Reshaping a minibinder against an aldo/keto reductase

The target was an aldo/keto reductase from Sutterellaceae. Its binding site combined a largely hydrophobic patch on helices, neighboring strands and loops with exposed backbone, and a positively charged edge.

Target sequence: MDLYYQHRADPNVPAEEVAGTVKALIAEGKVRAFGLSEVSADYIRRAHAVLPITAVQNEYHLMWRRPEQTIFPTLKELGIGFVAYSPLNRGYLSGSMNADTRFSKQNDNRSTLPRFTPQALALNYPIIQLLKRFADAHGITVAQTHLAWILHKAPNIVPIPGTTKENHMTEDFRAAKVRIDPADWDTLEREAGEIQIYGDRYSGVEKAQAG

The starting minibinder, 94 residues long: SRLDELIELLKQVTSTLFPDDEERAEEVFEKVKDHAEDEEQLAKMIWILIIYFWKKNNGNFFFFTDDDDDDDDDSSSSSSFLYLFQQAFQIINQ

A model of the two together, with the target as the first chain:
């Protein structure tokens, strides 16, 4: 196993014990690196003191900016990489959805998420409208705008692409070439911050687990 | 210089991702190097390249979301690509 990765913190196991276990596995040659997902800044500090962390992964996009509060400053201080998962909010921030989009309850687990109810899709649409105006003003796609924004935030922040198809990789490379005035990024962030976001990331049990 | 370090990182990335195909590694190296217009773009393209190959090549991806993982089945097992992520992070964030 090249990576031991803790998907969610077990509240009954201290961060130091998890890191100590992974450290022992590395010394035995069974694991090569240590990563964490969806843990608090305090958990990160405690684990990192025992075994340096390679990367921390959290959901991060314009509809979920909570990692900016404590996670980003902590990772910058400690020199740890950040991996933004669901950078397009399960497709919503690609610009392909609207207030009338529906999901199969049988085939699509988005149908169970608070942010993907018909009401939430409609109430949250102003952020898509903002992204569309910004994208149009700069001659790029909505998906490229959002990915370029994540890449702009800091050099230690990378998005996970949703697919490995070559045509999507080419589109993501185009996001890396985007040149947008920092003042325009600041305006986007300010206007996005004024938009109220409806619906939690997860239902009750999953929300508690995600931190 | 930081540019020289990024070019060396790109060479290491492409060699690691195509360990048995030096011609393909060289092709991808030259293509990315030629398309990046400055250090900032080069660093971003190196990151995207690393993450895409991790996602494609079994256990190099930290996570998929359920909303976009229909295209390829990747193993959850990790490989040597995490060392590349760590090396890239050290250089890019100097």
């Amino acid at each position: 196993m090249d990576l031991y990765y803790q998907h969610r913190a077990d509240p009954n196991v201290p961060a130091e014990e998890v890191a100590g276990t992974v450290k022992a596995l590395i010394a035995e040659g069974k694991v090569r690196a240590f990563g964490l997902s969806e843990v608090s800044a305090d958990y990160i500090r405690r684990a990192h003191a025992v075994l340096p962390i390679t990367a921390v992964q959290n959901e991060y996009h314009l509809m979920w900016r909570r990692p900016e509060q404590t996670i980003f400053p902590t990772l910058k201080e400690l020199g740890i990489g950040f991996v933004a998962y669901s950078p397009l909010n399960r497709g919503y921030l690609s610009g392909s959805m609207n207030a009338d989009t529906r999901f199969s309850k049988q085939n699509d687990n988005r149908s169970t998420l608070p942010r993907f109810t018909p009401q939430a899709l409609a109430l949250n649409y102003p952020i898509i409208q903002l992204l569309k105006r910004f994208a149009d003003a700069h001659g790029i796609t909505v998906a490229q705008t959002h990915l370029a924004w994540i890449l702009h935030k800091a050099p230690n922040i990378v998005p996970i692409p949703g697919t490995t198809k070559e045509n999507h990789m080419t589109e993501d490379f185009r996001a890396a070439k985007v040149r947008i005035d920092p003042a325009d990024w600041d305006t986007l962030e300010r206007e996005a911050g004024e938009i109220q976001i409806y619906g939690d990331r997860y239902s009750g049990v999953e929300k508690a687990q995600a931190g | 210089s930081r540019l020289d370090e990024l070019i060396e990182l790109l060479k290491q990335v492409t060699s690691t991702l195509f360990p048995d195909d030096e011609e393909r590694a060289e092709e991808v190296f030259e293509k990315v190097k030629d398309h990046a217009e400055d250090e900032e773009q080069l660093a971003k393209m190196i990151w995207i390249l690393i993450i895409y190959f991790w996602k494609k090549n079994n256990g190099n991806f930290f996570f998929f979301t359920d909303d976009d993982d229909d295209d390829d089945d990747d193993s959850s097992s990790s490989s040597s690509f995490l060392y590349l992520f760590q090396q890239a992070f050290q250089i890019i964030n100097q």

All structures and binding effects described here were computed rather than measured, and they may be mistaken.

At the start, the binder's third helix lay across the site, with Ile48 against target Asp172 and Phe173, and Tyr52 hydrogen-bonded to Asp172 and nearby backbone. Binder Glu37 and Asp38 formed salt bridges at the edge made by target Lys177 and Arg179. A phenylalanine-rich binder loop and the fourth helix covered adjoining surface. A script chose the replacements, making each variant from the best design so far, the current lead.

The first variant combined W47R and W54F, and predicted binding improved. Binder Trp47 had hydrogen-bonded to the backbone of target Pro155, while arginine also reached that of Leu151, Ala154 and Ile157. Arginine can donate to several carbonyls at once, a plausible source of the gain, since neither residue at binder position 54 made steady contact. Both replacements were carried forward.

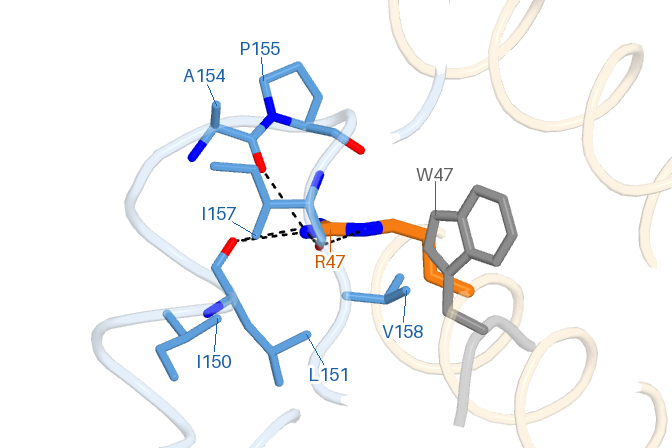
W47R, with the old side chain in gray, the new one in orange, and target residues including Leu151, Ala154, Pro155 and Ile157 in blue. Dashes in these pictures mark polar contacts in a single prediction; the description keeps to bonds found in a majority of the models.

R47Q with L49A underperformed in silico. No reliable pose emerged, so any explanation rests on the old contacts. Glutamine is shorter than arginine and has fewer hydrogen-bond donors, while alanine would probably fall short of target Phe173, which binder Leu49 had touched.

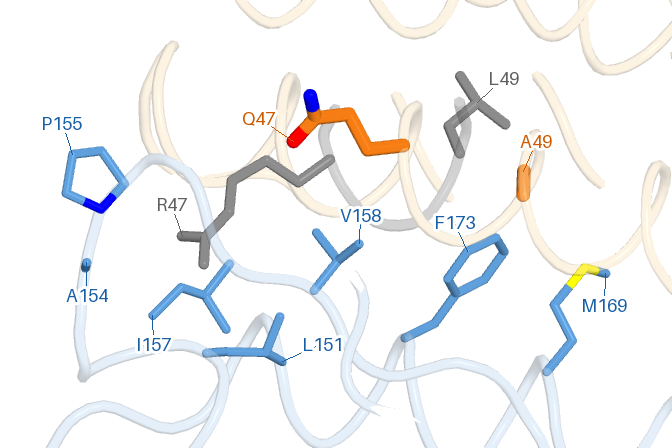
R47Q and L49A, shown with target Leu151, Pro155, Met169 and Phe173.

Predicted affinity fell with R47Y and S75M. The binder could not be placed with confidence, but its Ser75 had made no steady contact, so suspicion fell on the loss of the arginine's bonds to target backbone.

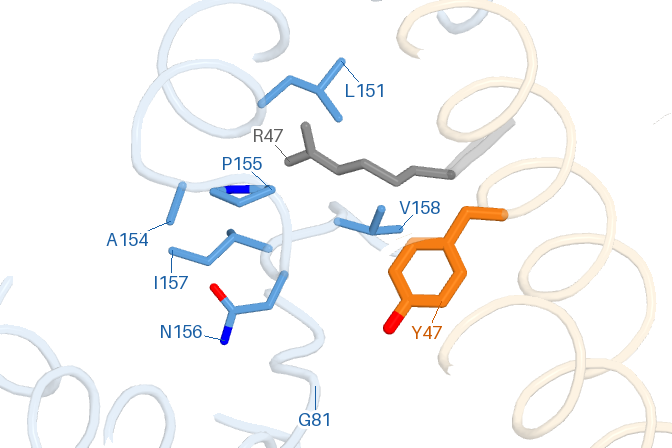
R47Y beside target Leu151 and the stretch from Ala154 to Val158.

A variant carrying Y52L, F53Q, F63I and D70Y was strongly disfavored by the calculation, and its pose was uncertain. Binder Tyr52 had hydrogen-bonded to target Asp172 and the backbone of Thr163, His168 and Met169. A leucine side chain cannot make such bonds, which made it a likely contributor among the four replacements.

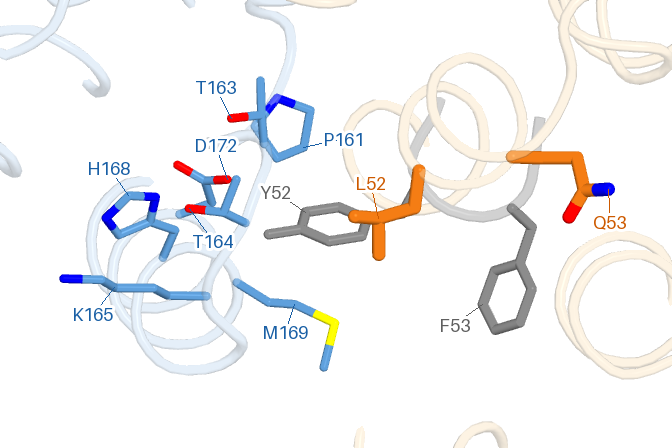
Y52L and F53Q near target Pro161, His168, Met169 and Asp172.

Together, I48D, K55H and L82Q were expected to reduce affinity greatly. There was no dependable structure to inspect. Binder Ile48 had nestled against target Leu151, Asp172 and Phe173, where aspartate would presumably bury a negative charge beside another. The bonds from binder Lys55 to the backbone of target Pro161 and Gly162 were also at risk, as was binder Leu82's contact with target Ala33.

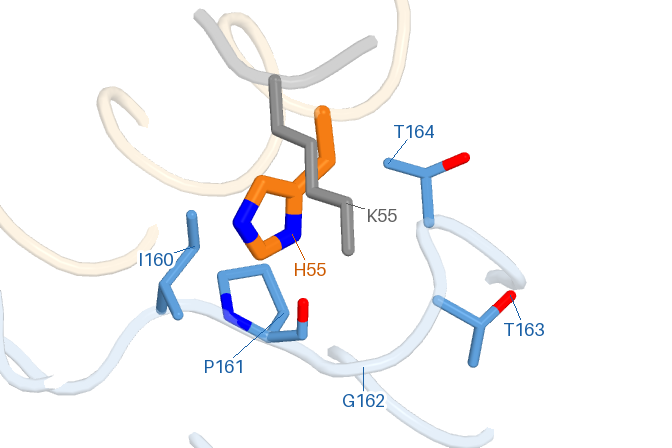
K55H, laid onto the earlier design's pose, beside target Ile160 through Thr164.

With F61S and S78Q, predicted binding was essentially unchanged. Binder position 61 lost its packing against target Leu3, and position 78 its glancing contact with target Arg32. Those contacts apparently mattered little, and the current lead stayed.

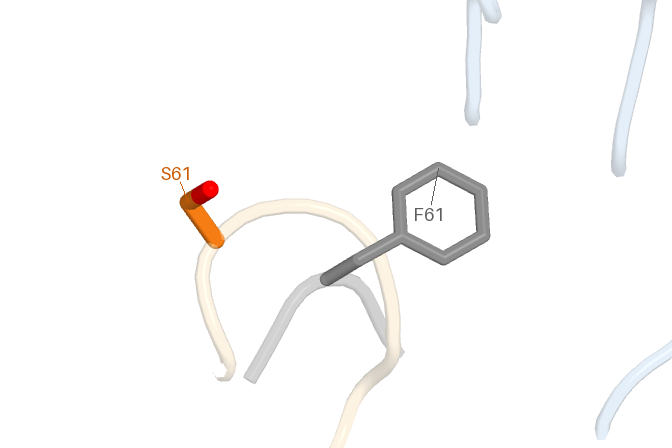
F61S, with the old binder laid onto the new pose and no target residue close enough to draw.

Pairing R47Y with S76R sharply reduced predicted binding. The pose was unresolved, and binder Ser76 had had no steady partner. Tyrosine's rigid ring and lone hydroxyl again seemed a poor substitute for arginine, though the contacts did not explain why this pairing fared worse than the earlier one.

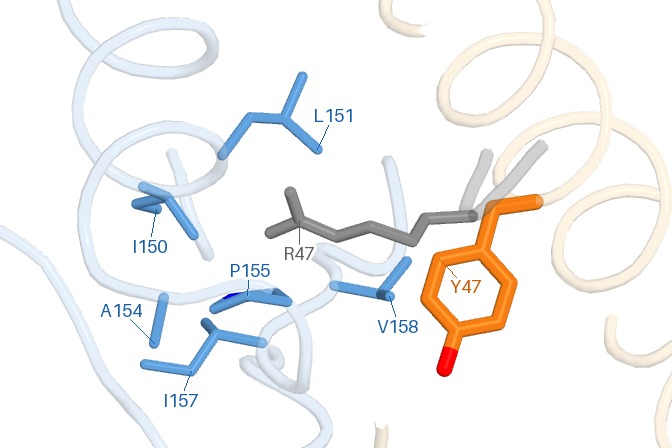
R47Y among target Ile150, Leu151, Pro155 and Val158.

The calculation disfavored E37I with S75G. Binder Glu37 had formed salt bridges with target Lys177 and Arg179, whereas isoleucine found nothing to hold. Binder position 75 made no lasting contact either way, so the lost charge pairing was the likelier cause, although some contacts elsewhere also disappeared.

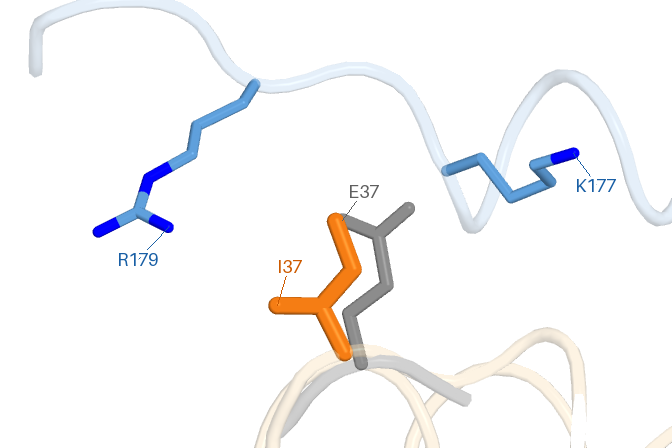
E37I with target Lys177 and Arg179.

Next came K44P and F62S, and predicted affinity dropped. Proline kept binder Lys44's contacts with target Leu151 and Ala176, but it tends to strain a helix, and nearby binder Arg47 lost its bond to Leu151. Binder Phe62 had touched target Val83 and made a backbone hydrogen bond to Gln57, while serine only grazed target Tyr5. Either replacement could have been responsible.

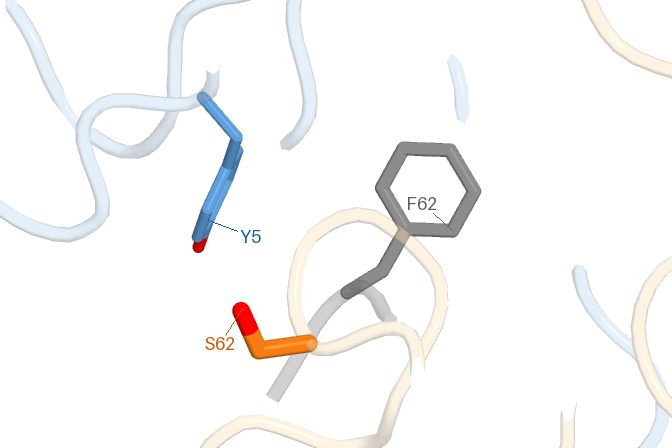
F62S near target Tyr5, with the old binder laid onto the new pose.

The H35D and T65D variant outperformed the current lead in silico and took its place. Binder position 35 kept its backbone hydrogen bond to target Lys177, and position 65 still had no steady partner. The pose shifted, bringing binder Tyr52 against target Glu166 and binder Phe89 against target Val158, while binder Lys55 lost its bonds to target backbone. The contacts offered no clear reason for the gain.

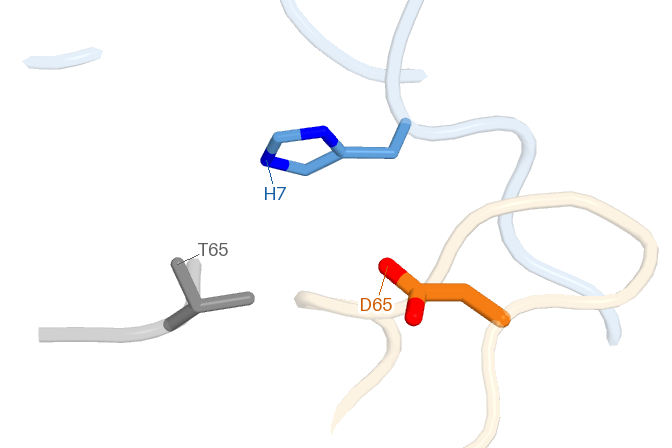
T65D near target His7, with the old binder laid onto the new pose.

Combining R47Y, K55Q, S79Q and F81L made predicted affinity fall steeply. In a shifted pose, binder Tyr47 rested on target Val158 with none of arginine's hydrogen bonds. The new glutamines at 55 and 79 bonded to the backbone of target Pro161 and Lys30, respectively, but apparently could not compensate. Binder Asp35 and Glu37 also lost bonds to target Lys177.

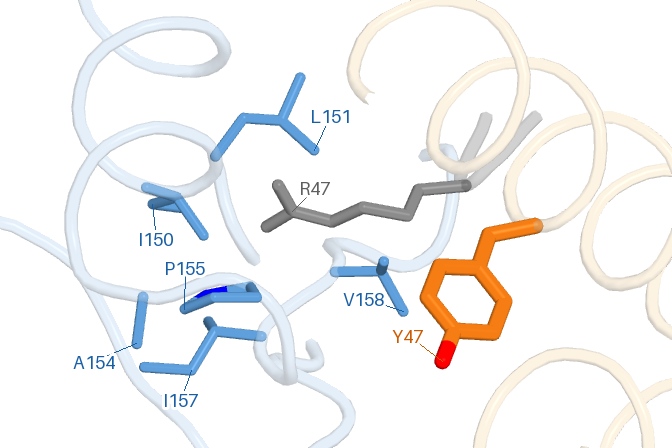
R47Y alongside target Leu151, Ala154, Ile157 and Val158.

F62N with I92V was disfavored by the calculation. Binder Phe62 had leaned on target His7, which asparagine only brushed, while valine preserved the contact with target Pro155. The binder moved and traded contacts elsewhere, leaving the cause unclear.

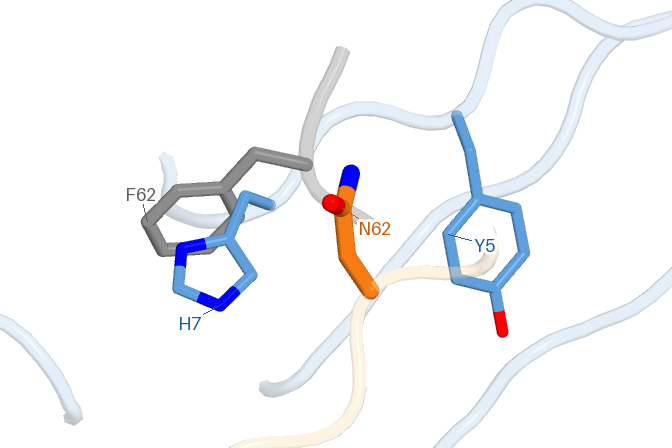
F62N near target Tyr5 and His7, with the old binder laid onto the new pose.

Predicted binding was reduced by K44S and I48L. Serine kept the contact with target Ala176 but no longer reached Leu151. Leucine still met target Leu151 and Phe173, yet exchanged Asp172 for Pro159 as the pose shifted. This suggested that side-chain length and shape mattered here as well as hydrophobicity.

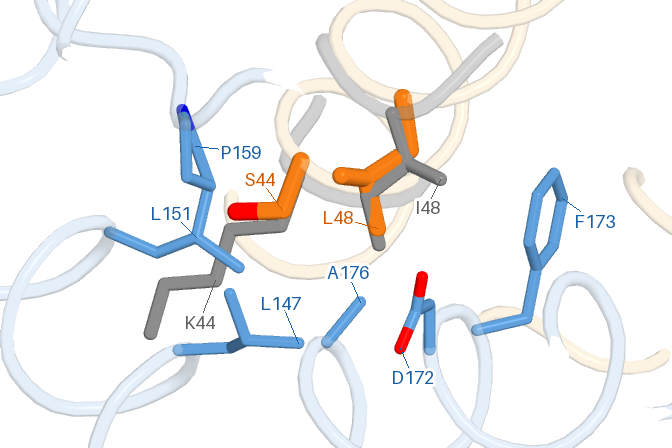
I48L and K44S with target Leu151, Pro159, Phe173 and Ala176.

A variant with M45I, I48V and F61E underperformed in silico. Valine retained binder Ile48's partners, though with less bulk to fill the space. Isoleucine at 45 kept target Phe173 but lost Lys177, as did binder Asp35 and Glu37, so a loosened charged edge may have contributed. Binder position 61 only skimmed target Tyr5 before and after.

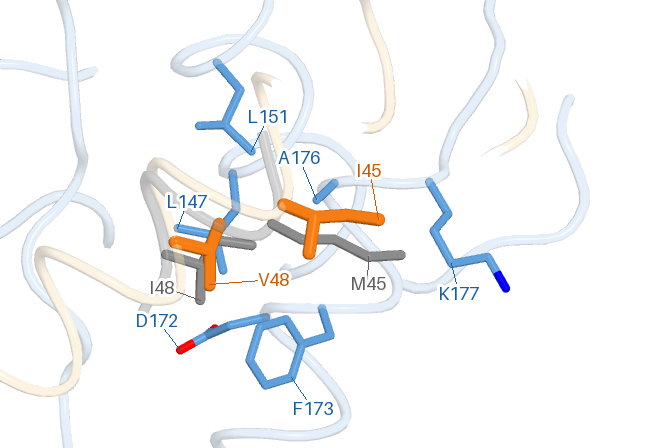
I48V and M45I near target Leu151, Asp172, Phe173 and Lys177.

Predicted affinity rose with I51M, G59K and A88L, and all three were kept. Binder Ile51 had touched target Val158, Ile160 and Pro161, whereas methionine lay against Pro159, Pro161 and Thr164 in an adjusted pose. Its flexible chain may have followed this stretch better. The other replacements made no steady target contact, although indirect effects remained possible.

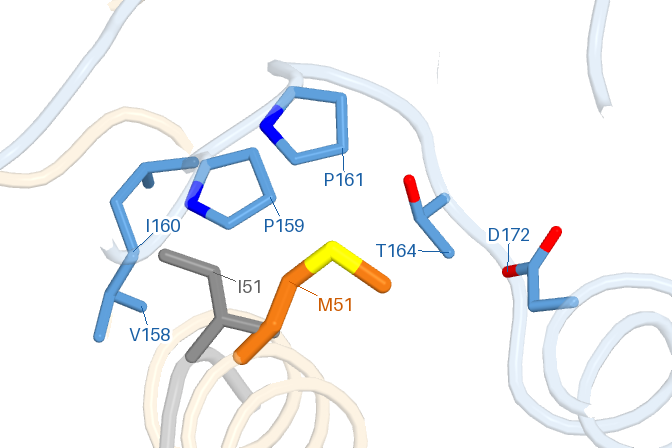
I51M beside target Val158 through Pro161 and Thr164.

K55M with F89V was expected to enhance affinity and became the current lead. Binder Lys55 had by then touched only target Thr164, while methionine also reached Ile160, Pro161 and Thr163 as the pose moved. An uncharged chain plausibly suited a spot where lysine no longer made hydrogen bonds. Valine at 89 kept target Gly79 and Asn156 but gave up Ile80.

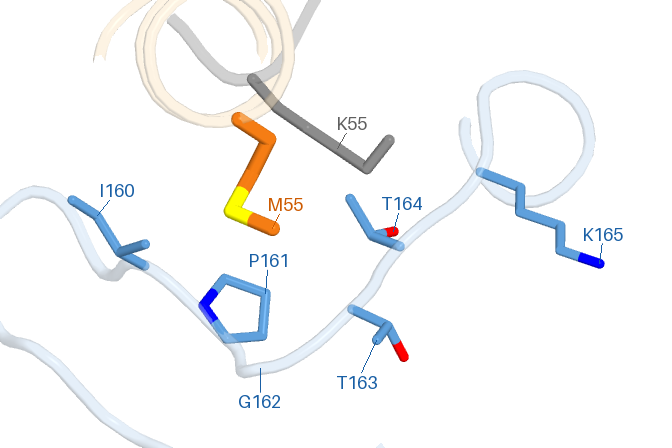
K55M along target Ile160 through Lys165.

The combination of K44A, F54L and F85S reduced predicted binding. Binder Phe85 had covered target Ala55, Gly81, Phe82, Asn156 and Val158, and serine held none of them. Alanine at 44 lost target Leu151, and position 54, by now part of the interface, lost target Val158. All three shed packing, so the blame could not be assigned to one.

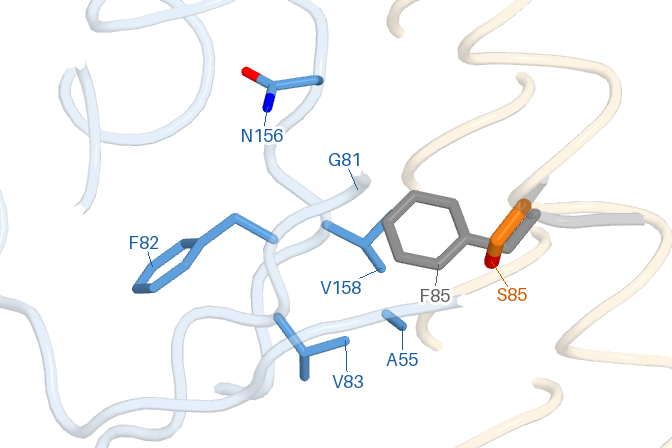
F85S with target Ala55, Gly81, Phe82 and Val158.

F62N, D66Y, S79D and F85M together were favored by the calculation and were kept. Methionine at 85 retained target Gly81 and Val158, preserving some of the packing that serine had lost. The other new side chains made no steady contact, and the pose shifted. These sparser contacts did not explain the improvement, particularly as F62N had earlier appeared in a disfavored variant.

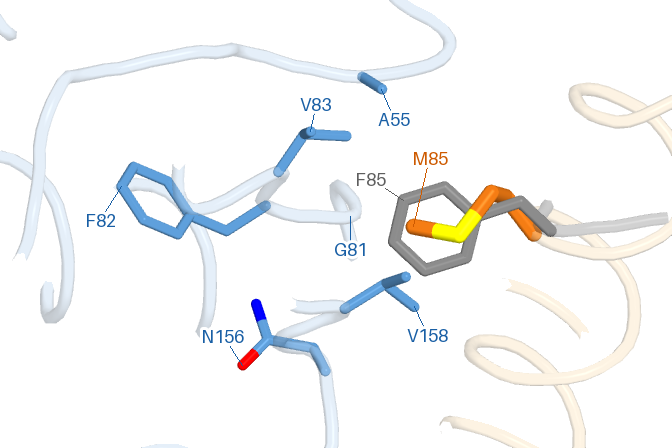
F85M with target Gly81, Phe82, Val83 and Val158.

That variant was the best overall, with predicted binding far better than the starting design's and a confidently modelled interface. It carried H35D, W47R, I51M, W54F, K55M, G59K, F62N, T65D, D66Y, S79D, F85M, A88L and F89V.

Final sequence: SRLDELIELLKQVTSTLFPDDEERAEEVFEKVKDDAEDEEQLAKMIRILIMYFFMKNNKNFNFFDYDDDDDDDDSSSSDSFLYLMQQLVQIINQ

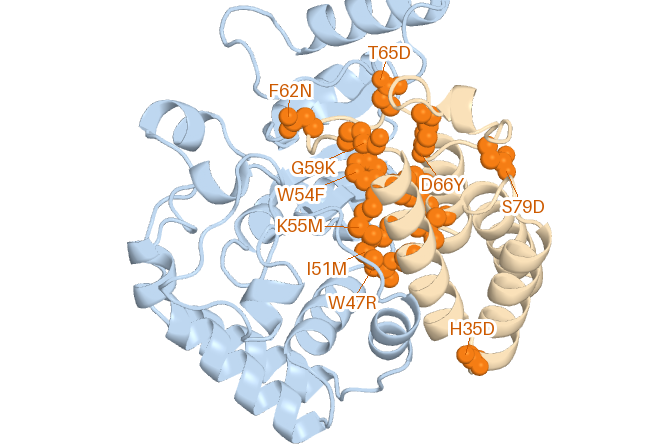
The final complex, with the target in pale blue, the binder in pale orange and side chains that differ from the start as orange spheres.

Because replacements always came in groups, the lessons for single positions are inferences. The predictions favored an interface carried by the binder's third helix, with arginine at 47 bonding to target backbone around Pro155 and tyrosine at 52 bonding to target Asp172. Around these anchors they favored fitted packing: isoleucine at 48, methionine at 45 and leucine at 49 against target Phe173, lysine at 44 reaching target Leu151, and methionines at 51 and 55 beside target Pro161. Further out, they favored an acidic residue at binder position 37 facing target Lys177 and Arg179, and a sizeable hydrophobic side chain at binder position 85.

The binder changes to avoid, by the same predictions, were tyrosine or glutamine at 47, leucine at 52, proline or short side chains at 44, serine at 85 and loss of the charge at 37. At 48, aspartate accompanied a large predicted loss, and even leucine and valine appeared only in disfavored variants. The binder's long loop gave mixed signals and showed no consistent side-chain preference.